Mutating a nanobody against a lipocalin-like protein from Mesotoga

The surface covered by this nanobody was a stretch of beta strands and an adjoining loop on a lipocalin-like domain-containing protein from Mesotoga. It mixed acidic side chains with hydrophobic ones. All structures and binding effects here were inferred by computation, not observed.

Target sequence: MVLSGCFLASFPNMIGTWKTSVTKVEGGSVTPIDLVGTSQEGADFSGTAVRPLSTYTGTIEGEVTRFGKIVMEVIFCSYKDGVVFTLNMSGTVSGENMSGAASELLNGYPVDSDYTWLSVRE

Starting nanobody: QVQLVESGGGLVQAGDSLRLSCAASGRDDFLRRAGWFRQAPGKERERVASINLLGDSTDYADSVKGRFTISRDNAKRTLYLQMNTLKPEDTAVYYCAAKGFRSGYYWGQGTQVTVSS

Computed backbone of the complex, before any changes:
Amino acid sequence: MVLSGCFLASFPNMIGTWKTSVTKVEGGSVTPIDLVGTSQEGADFSGTAVRPLSTYTGTIEGEVTRFGKIVMEVIFCSYKDGVVFTLNMSGTVSGENMSGAASELLNGYPVDSDYTWLSVRE
Amino acid sequence: QVQLVESGGGLVQAGDSLRLSCAASGRDDFLRRAGWFRQAPGKERERVASINLLGDSTDYADSVKGRFTISRDNAKRTLYLQMNTLKPEDTAVYYCAAKGFRSGYYWGQGTQVTVSS
């Protein structure tokens, strides 16, 4: 058997539970979110999101480069009033850690709030 | 709904350069894949160039390799096509297209590029 050790082999592994803190730039309030990567095909990954302090769940669609640049859309469908909350998250992943910036969308349109985020794989 | 609006088309001579722009407005969802397509009269629309959201993967039709460069500025939600060494066969309506993670493709209305000999 020949093992191919080609440099092009691996994208960062996004599978698993990522304990995430999302911090509003203005005011500094922190929202915990569990980001759960459940499926990955190369650069493309998906999963679920859970806000531990509530009953709302959401979904993740994202993309990662071999060098650890990451973007993901995290969408919570609100059952109250039909509002859809989206976090457009971007940043980097290295090993068991991710971090970056995020912006919030309400029904697909930006609100005037910026966030930073930090995440550690459980 | 995302709207895409192309600009920068026009009439130029063979050998000239032209830069097309495509601005996205409306919903601010990520546009993970974006590209330029063109359609000459009587022909089917063909892919010219494409780029992923993170900008590290591009693809070009053979007929434009080495002459055209696709790029994007995600902060401005704008896609570019730098077209160098234009030829009469590049004459077409150029369309911007992009898709989100959870949507099909959005299309612009097109901009005319005409290259005279």

Numbering runs sequentially along each chain, without an antibody scheme. Each trial mutated the template, meaning the best binder so far, and was compared with it.

Trial 1 changed arginine 27 to leucine in CDR1. The arginine had hydrogen-bonded to the backbone of target Asn107 and rested against Tyr109. The variant was predicted to lose a great deal of affinity. It had no reliable pose, perhaps because leucine's side chain cannot donate that hydrogen bond.

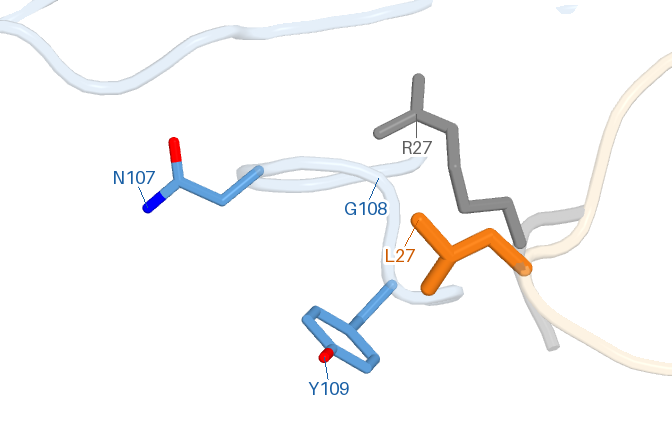
Arginine 27 to leucine beside target Asn107, Gly108 and Tyr109, with the old side chain gray, the new one orange and the target blue. These views use one predicted model apiece and draw its polar contacts as dashes; a bond that most other predictions lack is treated as absent in the text.

Trial 2 paired aspartate 28 to asparagine in CDR1 with phenylalanine 101 to methionine in CDR3. Asp28 had made backbone hydrogen bonds to target Asn88 and Gly108 and touched Leu105 and Pro110, while Phe101 lay across target Glu61, Gly62, Glu63 and Glu73. If I had to sum up the prediction, it'd be much worse. The docking was uncertain, and this trial alone could not apportion blame.

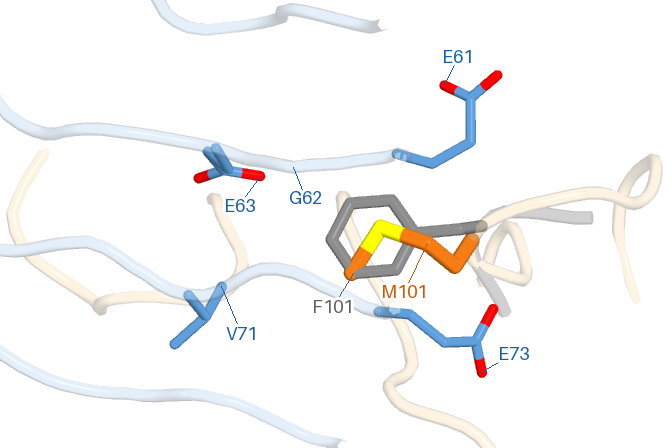
Phenylalanine 101 to methionine, with target Glu61, Gly62, Glu63, Val71 and Glu73.

Trial 3 changed arginine 102 to leucine in CDR3. The arginine had formed a salt bridge with target Glu73, hydrogen-bonded to Thr59 and the backbones of both, and touched Glu61 and Ile75. Predicted affinity showed a steep decline from the template. No dependable pose emerged, probably because leucine offered this acidic patch neither charge nor side-chain hydrogen bonds.

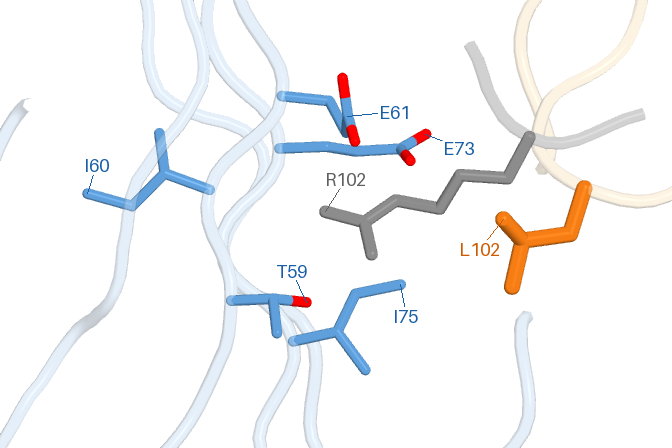
Arginine 102 to leucine, overlaid on the earlier pose near target Thr59, Glu61, Glu73 and Ile75.

Trial 4 changed phenylalanine 101 to leucine, replacing the ring that covered target Gly62 and the nearby glutamates. With this mutation, the binder was expected to bind far worse. The model could not place it with confidence. Glycine leaves room on a strand's surface, which a flat ring may fill better than a branched side chain.

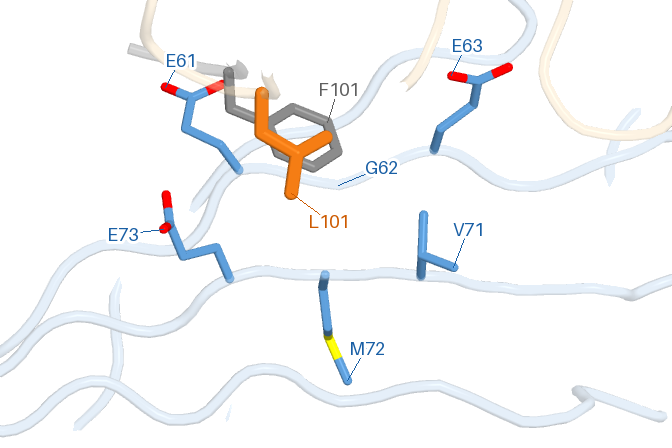
Phenylalanine 101 to leucine, with target Glu61 to Glu63 and Val71 to Glu73.

Trial 5 changed phenylalanine 101 to methionine on its own, at the same glycine patch. This variant lost much of its predicted affinity. Again the pose was unresolved, suggesting that a flexible hydrophobic chain could not replace the ring. This mutation was enough to account for trial 2, leaving the effect of Asn28 unknown.

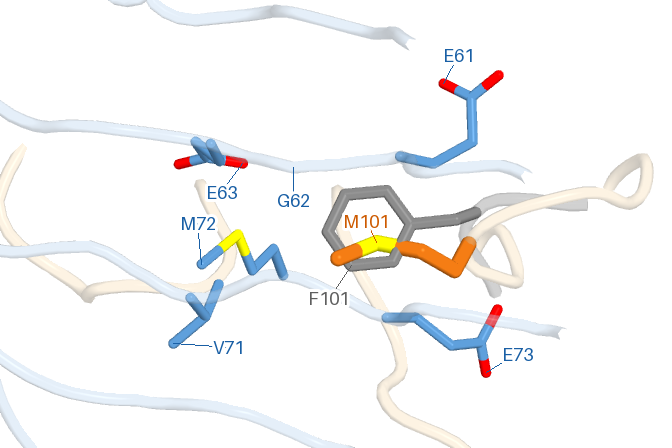
Phenylalanine 101 to methionine, with target Glu61 to Glu63 and Val71 to Glu73.

Trial 6 changed leucine 54 to glycine in CDR2. The leucine had nestled against target Glu63, Thr65, Lys69 and Val71. In a word, the prediction was worse. Gly54 only grazed Thr65, and in CDR1 the binder lost backbone hydrogen bonds to target Gly108 and Glu73, despite some new packing elsewhere. Removing the side chain probably took away a support for the wider interface.

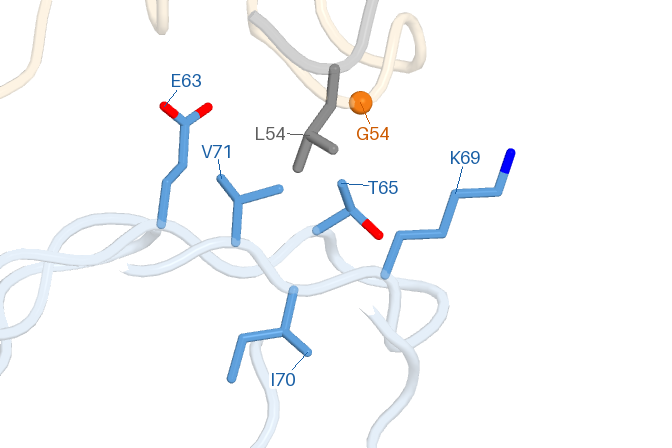
Leucine 54 to glycine, with target Glu63, Thr65, Lys69, Ile70 and Val71.

Trial 7 changed aspartate 28 to threonine, where the binder met target Asn88, Leu105, Gly108 and Pro110. Computed affinity fell below the template's. The binder shifted, Thr28 made no lasting contact, and neighboring Arg27 let go of target Asn107 and Tyr109. Threonine branches close to the backbone, so it may have disfavored the loop shape those contacts needed.

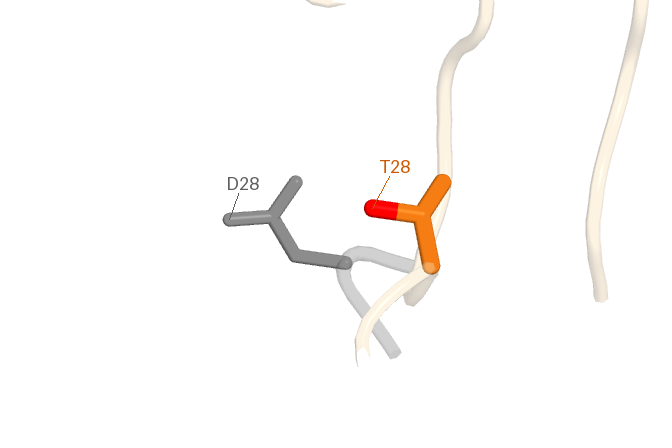
Aspartate 28 to threonine, with the old binder overlaid on the new pose and no target residue near enough to draw.

Trial 8 combined aspartate 28 to tyrosine with phenylalanine 101 to glutamine, altering the residues against the target's loop and its Gly62 patch. With both made, the binder was predicted to bind much worse. It found no trustworthy pose. Losing the ring was a plausible cause, given trials 4 and 5, but neither mutation was tested alone.

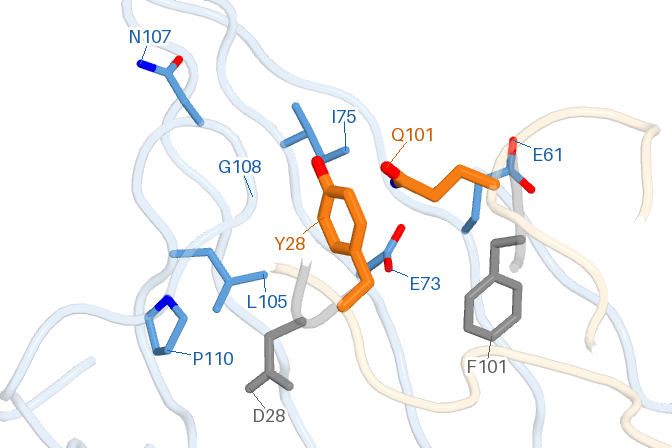
Aspartate 28 to tyrosine and phenylalanine 101 to glutamine, overlaid on the earlier pose near target Glu61, Glu73, Leu105 and Pro110.

Trial 9 changed phenylalanine 30 to tyrosine in CDR1. The ring had sat against target Val71, Met72 and Asn88, with its backbone hydrogen-bonded to Glu73. The variant gained predicted affinity and became the template. Tyr30 kept those contacts and added a hydrogen bond to the backbone of target Met89. The hydroxyl likely supplied a polar anchor without disturbing the ring's fit.

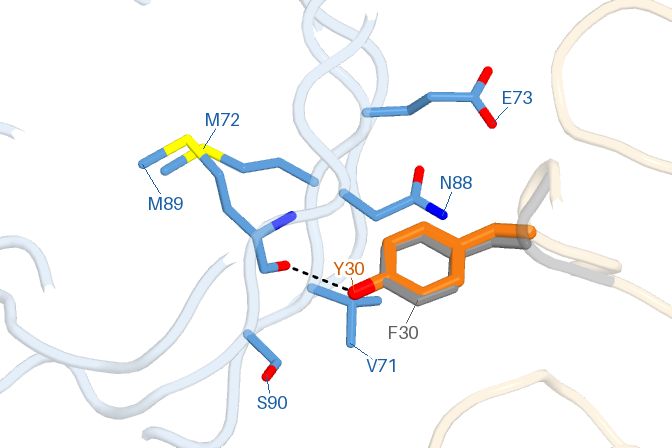
Phenylalanine 30 to tyrosine, with target Val71 to Glu73 and Asn88 to Ser90.

Trial 10 changed leucine 53 to tryptophan in CDR2, where the leucine had touched target Val71. My summary of the prediction would be far worse. Trp53 still reached Val71, but the binder's Arg27 and Tyr30 lost their hydrogen bonds to target Asn107 and Glu73, and Asp28 left Pro110. The bulky ring may have nudged CDR1 out of place.

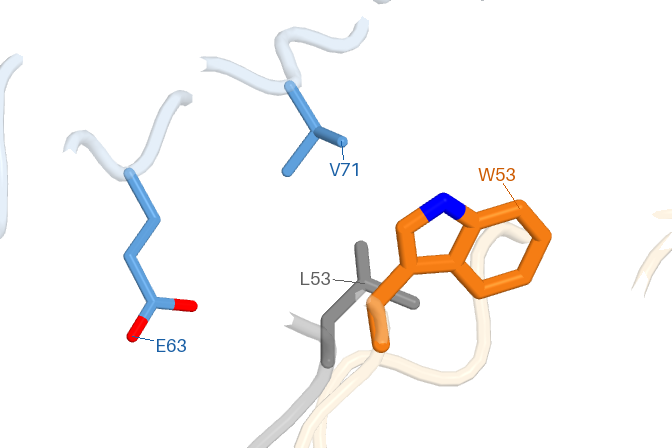
Leucine 53 to tryptophan, with target Glu63 and Val71.

Trial 11 changed aspartate 56 to arginine in CDR2. The aspartate had leaned on target Thr65. Modelled affinity dropped sharply from the template. Arg56 found no stable partner, and the binder moved, giving up hydrogen bonds to target Asn107 and Asn88 while picking up a few scattered contacts. Repulsion from target Lys69 was conceivable, but the contacts did not establish a cause.

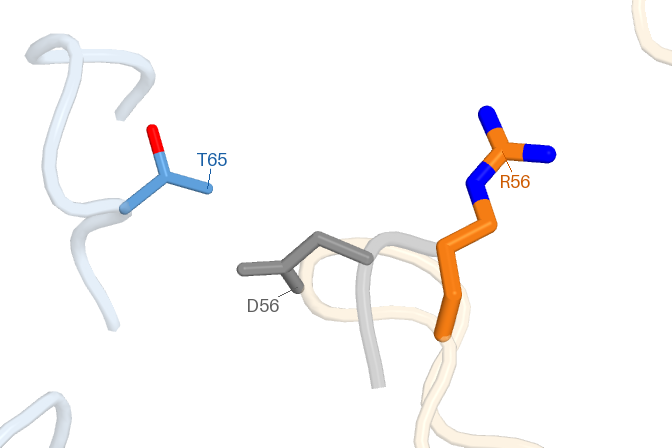
Aspartate 56 to arginine, with target Thr65.

Trial 12 combined aspartate 28 to lysine with leucine 53 to isoleucine. The old residues had met target Asn88, Leu105, Gly108 and Pro110, and target Val71, respectively. With both made, the binder was expected to bind better, and this became the template, with Tyr30 retained. The new residues kept the same contacts, while the binder's Arg33 gained a salt bridge to target Glu63 and Phe101 reached Val71. A more positive binder may have suited the acidic surface, or isoleucine may have adjusted the packing, but neither mutation could be credited alone.

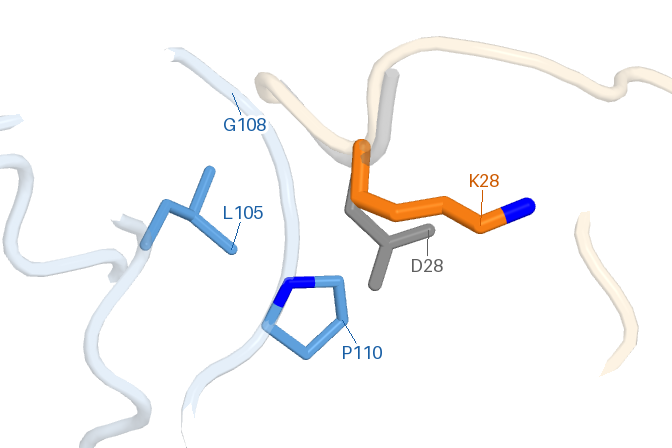
Aspartate 28 to lysine, with target Leu105, Gly108 and Pro110.

Trial 13 paired leucine 54 to valine with phenylalanine 101 to leucine. In this template, Leu54 touched target Glu63 to Thr65 and Lys69 to Val71, and Phe101 spanned Glu61 to Glu63, Val71 and Glu73. The variant suffered a large predicted loss of affinity. Its placement was unreliable, and since Leu101 had done similar harm in trial 4, valine's share was unclear.

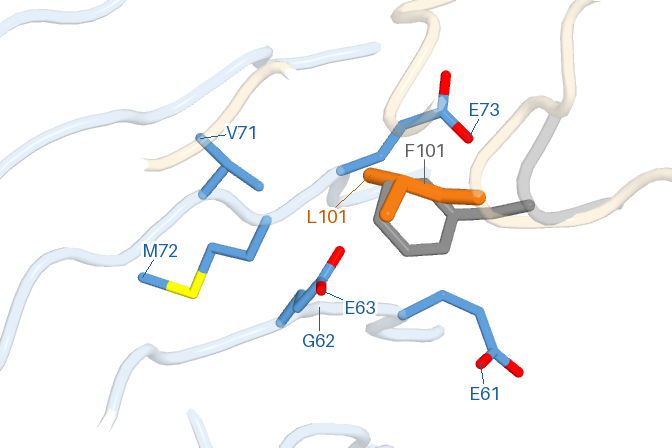
Phenylalanine 101 to leucine, with target Glu61 to Glu63 and Val71 to Glu73.

Trial 14 combined tyrosine 30 to lysine with arginine 102 to tryptophan. Tyr30 had covered target Val71, Met72, Asn88 and Met89, and Arg102 had held target Thr59 and Glu73. Put briefly, the prediction was much worse. No convincing complex formed in the model. Losing either the ring or the salt bridge could have been responsible.

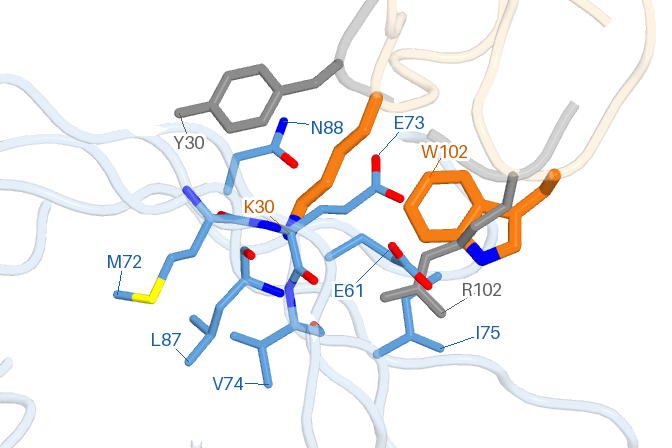
Tyrosine 30 to lysine and arginine 102 to tryptophan, overlaid on the earlier pose near target Glu61, Met72, Glu73, Ile75 and Asn88.

Trial 15 paired leucine 54 to isoleucine with phenylalanine 101 to tyrosine, at the sites around target Thr65 and Gly62, which shared Val71. Predicted affinity declined heavily from the template. The pose was again in doubt. Both sites may have been sensitive to small changes in shape, though one alone could have caused the drop.

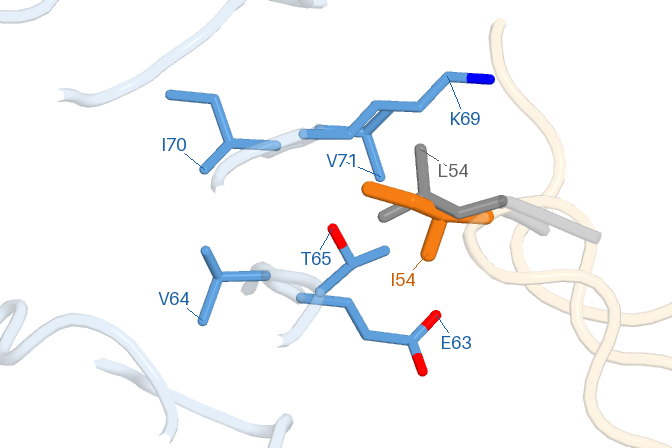
Leucine 54 to isoleucine, with target Glu63 to Thr65 and Lys69 to Val71.

Trial 16 changed phenylalanine 101 to leucine alone, removing the ring from target Gly62, Val71 and the surrounding glutamates. With that mutation, the binder was predicted to bind far worse. As in trial 4, no firm pose appeared, so the template's gains apparently had not relieved the need for the ring.

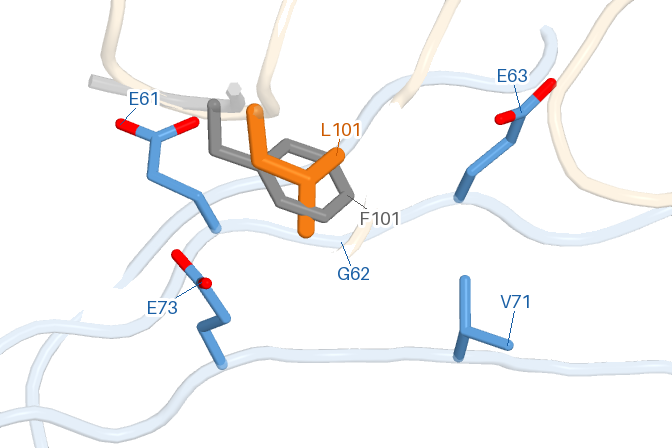
Phenylalanine 101 to leucine, with target Glu61, Gly62, Glu63, Val71 and Glu73.

The best design was therefore the one from trial 12, carrying Lys28, Tyr30 and Ile53. It was predicted to bind far better than the starting nanobody, with a confidently modelled interface.

Final nanobody: QVQLVESGGGLVQAGDSLRLSCAASGRKDYLRRAGWFRQAPGKERERVASINILGDSTDYADSVKGRFTISRDNAKRTLYLQMNTLKPEDTAVYYCAAKGFRSGYYWGQGTQVTVSS

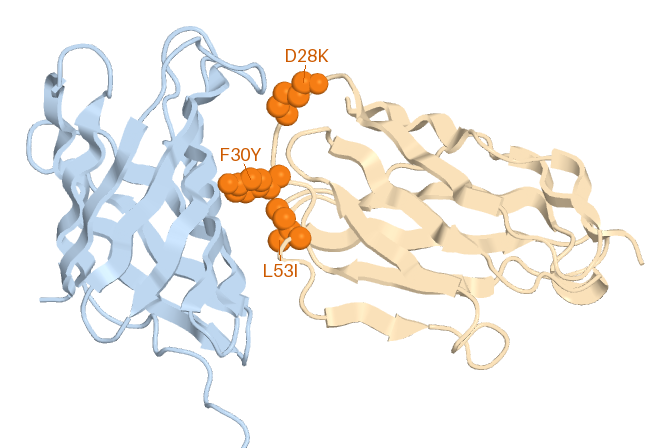
The final complex, with the target pale blue, the binder pale orange and the mutated side chains as orange spheres.

For this target, the predictions favored a hydrophobic center around its Val71: binder Tyr30 with its bond to the Met89 backbone, a medium aliphatic residue at 53, Leu54, and Phe101 over Gly62. Around that center they favored binder Arg102 at target Thr59 and Glu73, and Arg27 at the target's loop. Binder Arg32 and Arg33 paired with target Asp44 and Glu63, although neither arginine was mutated. Position 28 needed to preserve its backbone hydrogen bonds, which aspartate and lysine both did. The predictions argued against leucine at 27 or 102, threonine at 28, tryptophan at 53, glycine at 54 and arginine at 56, and no variant that replaced Phe101 held up.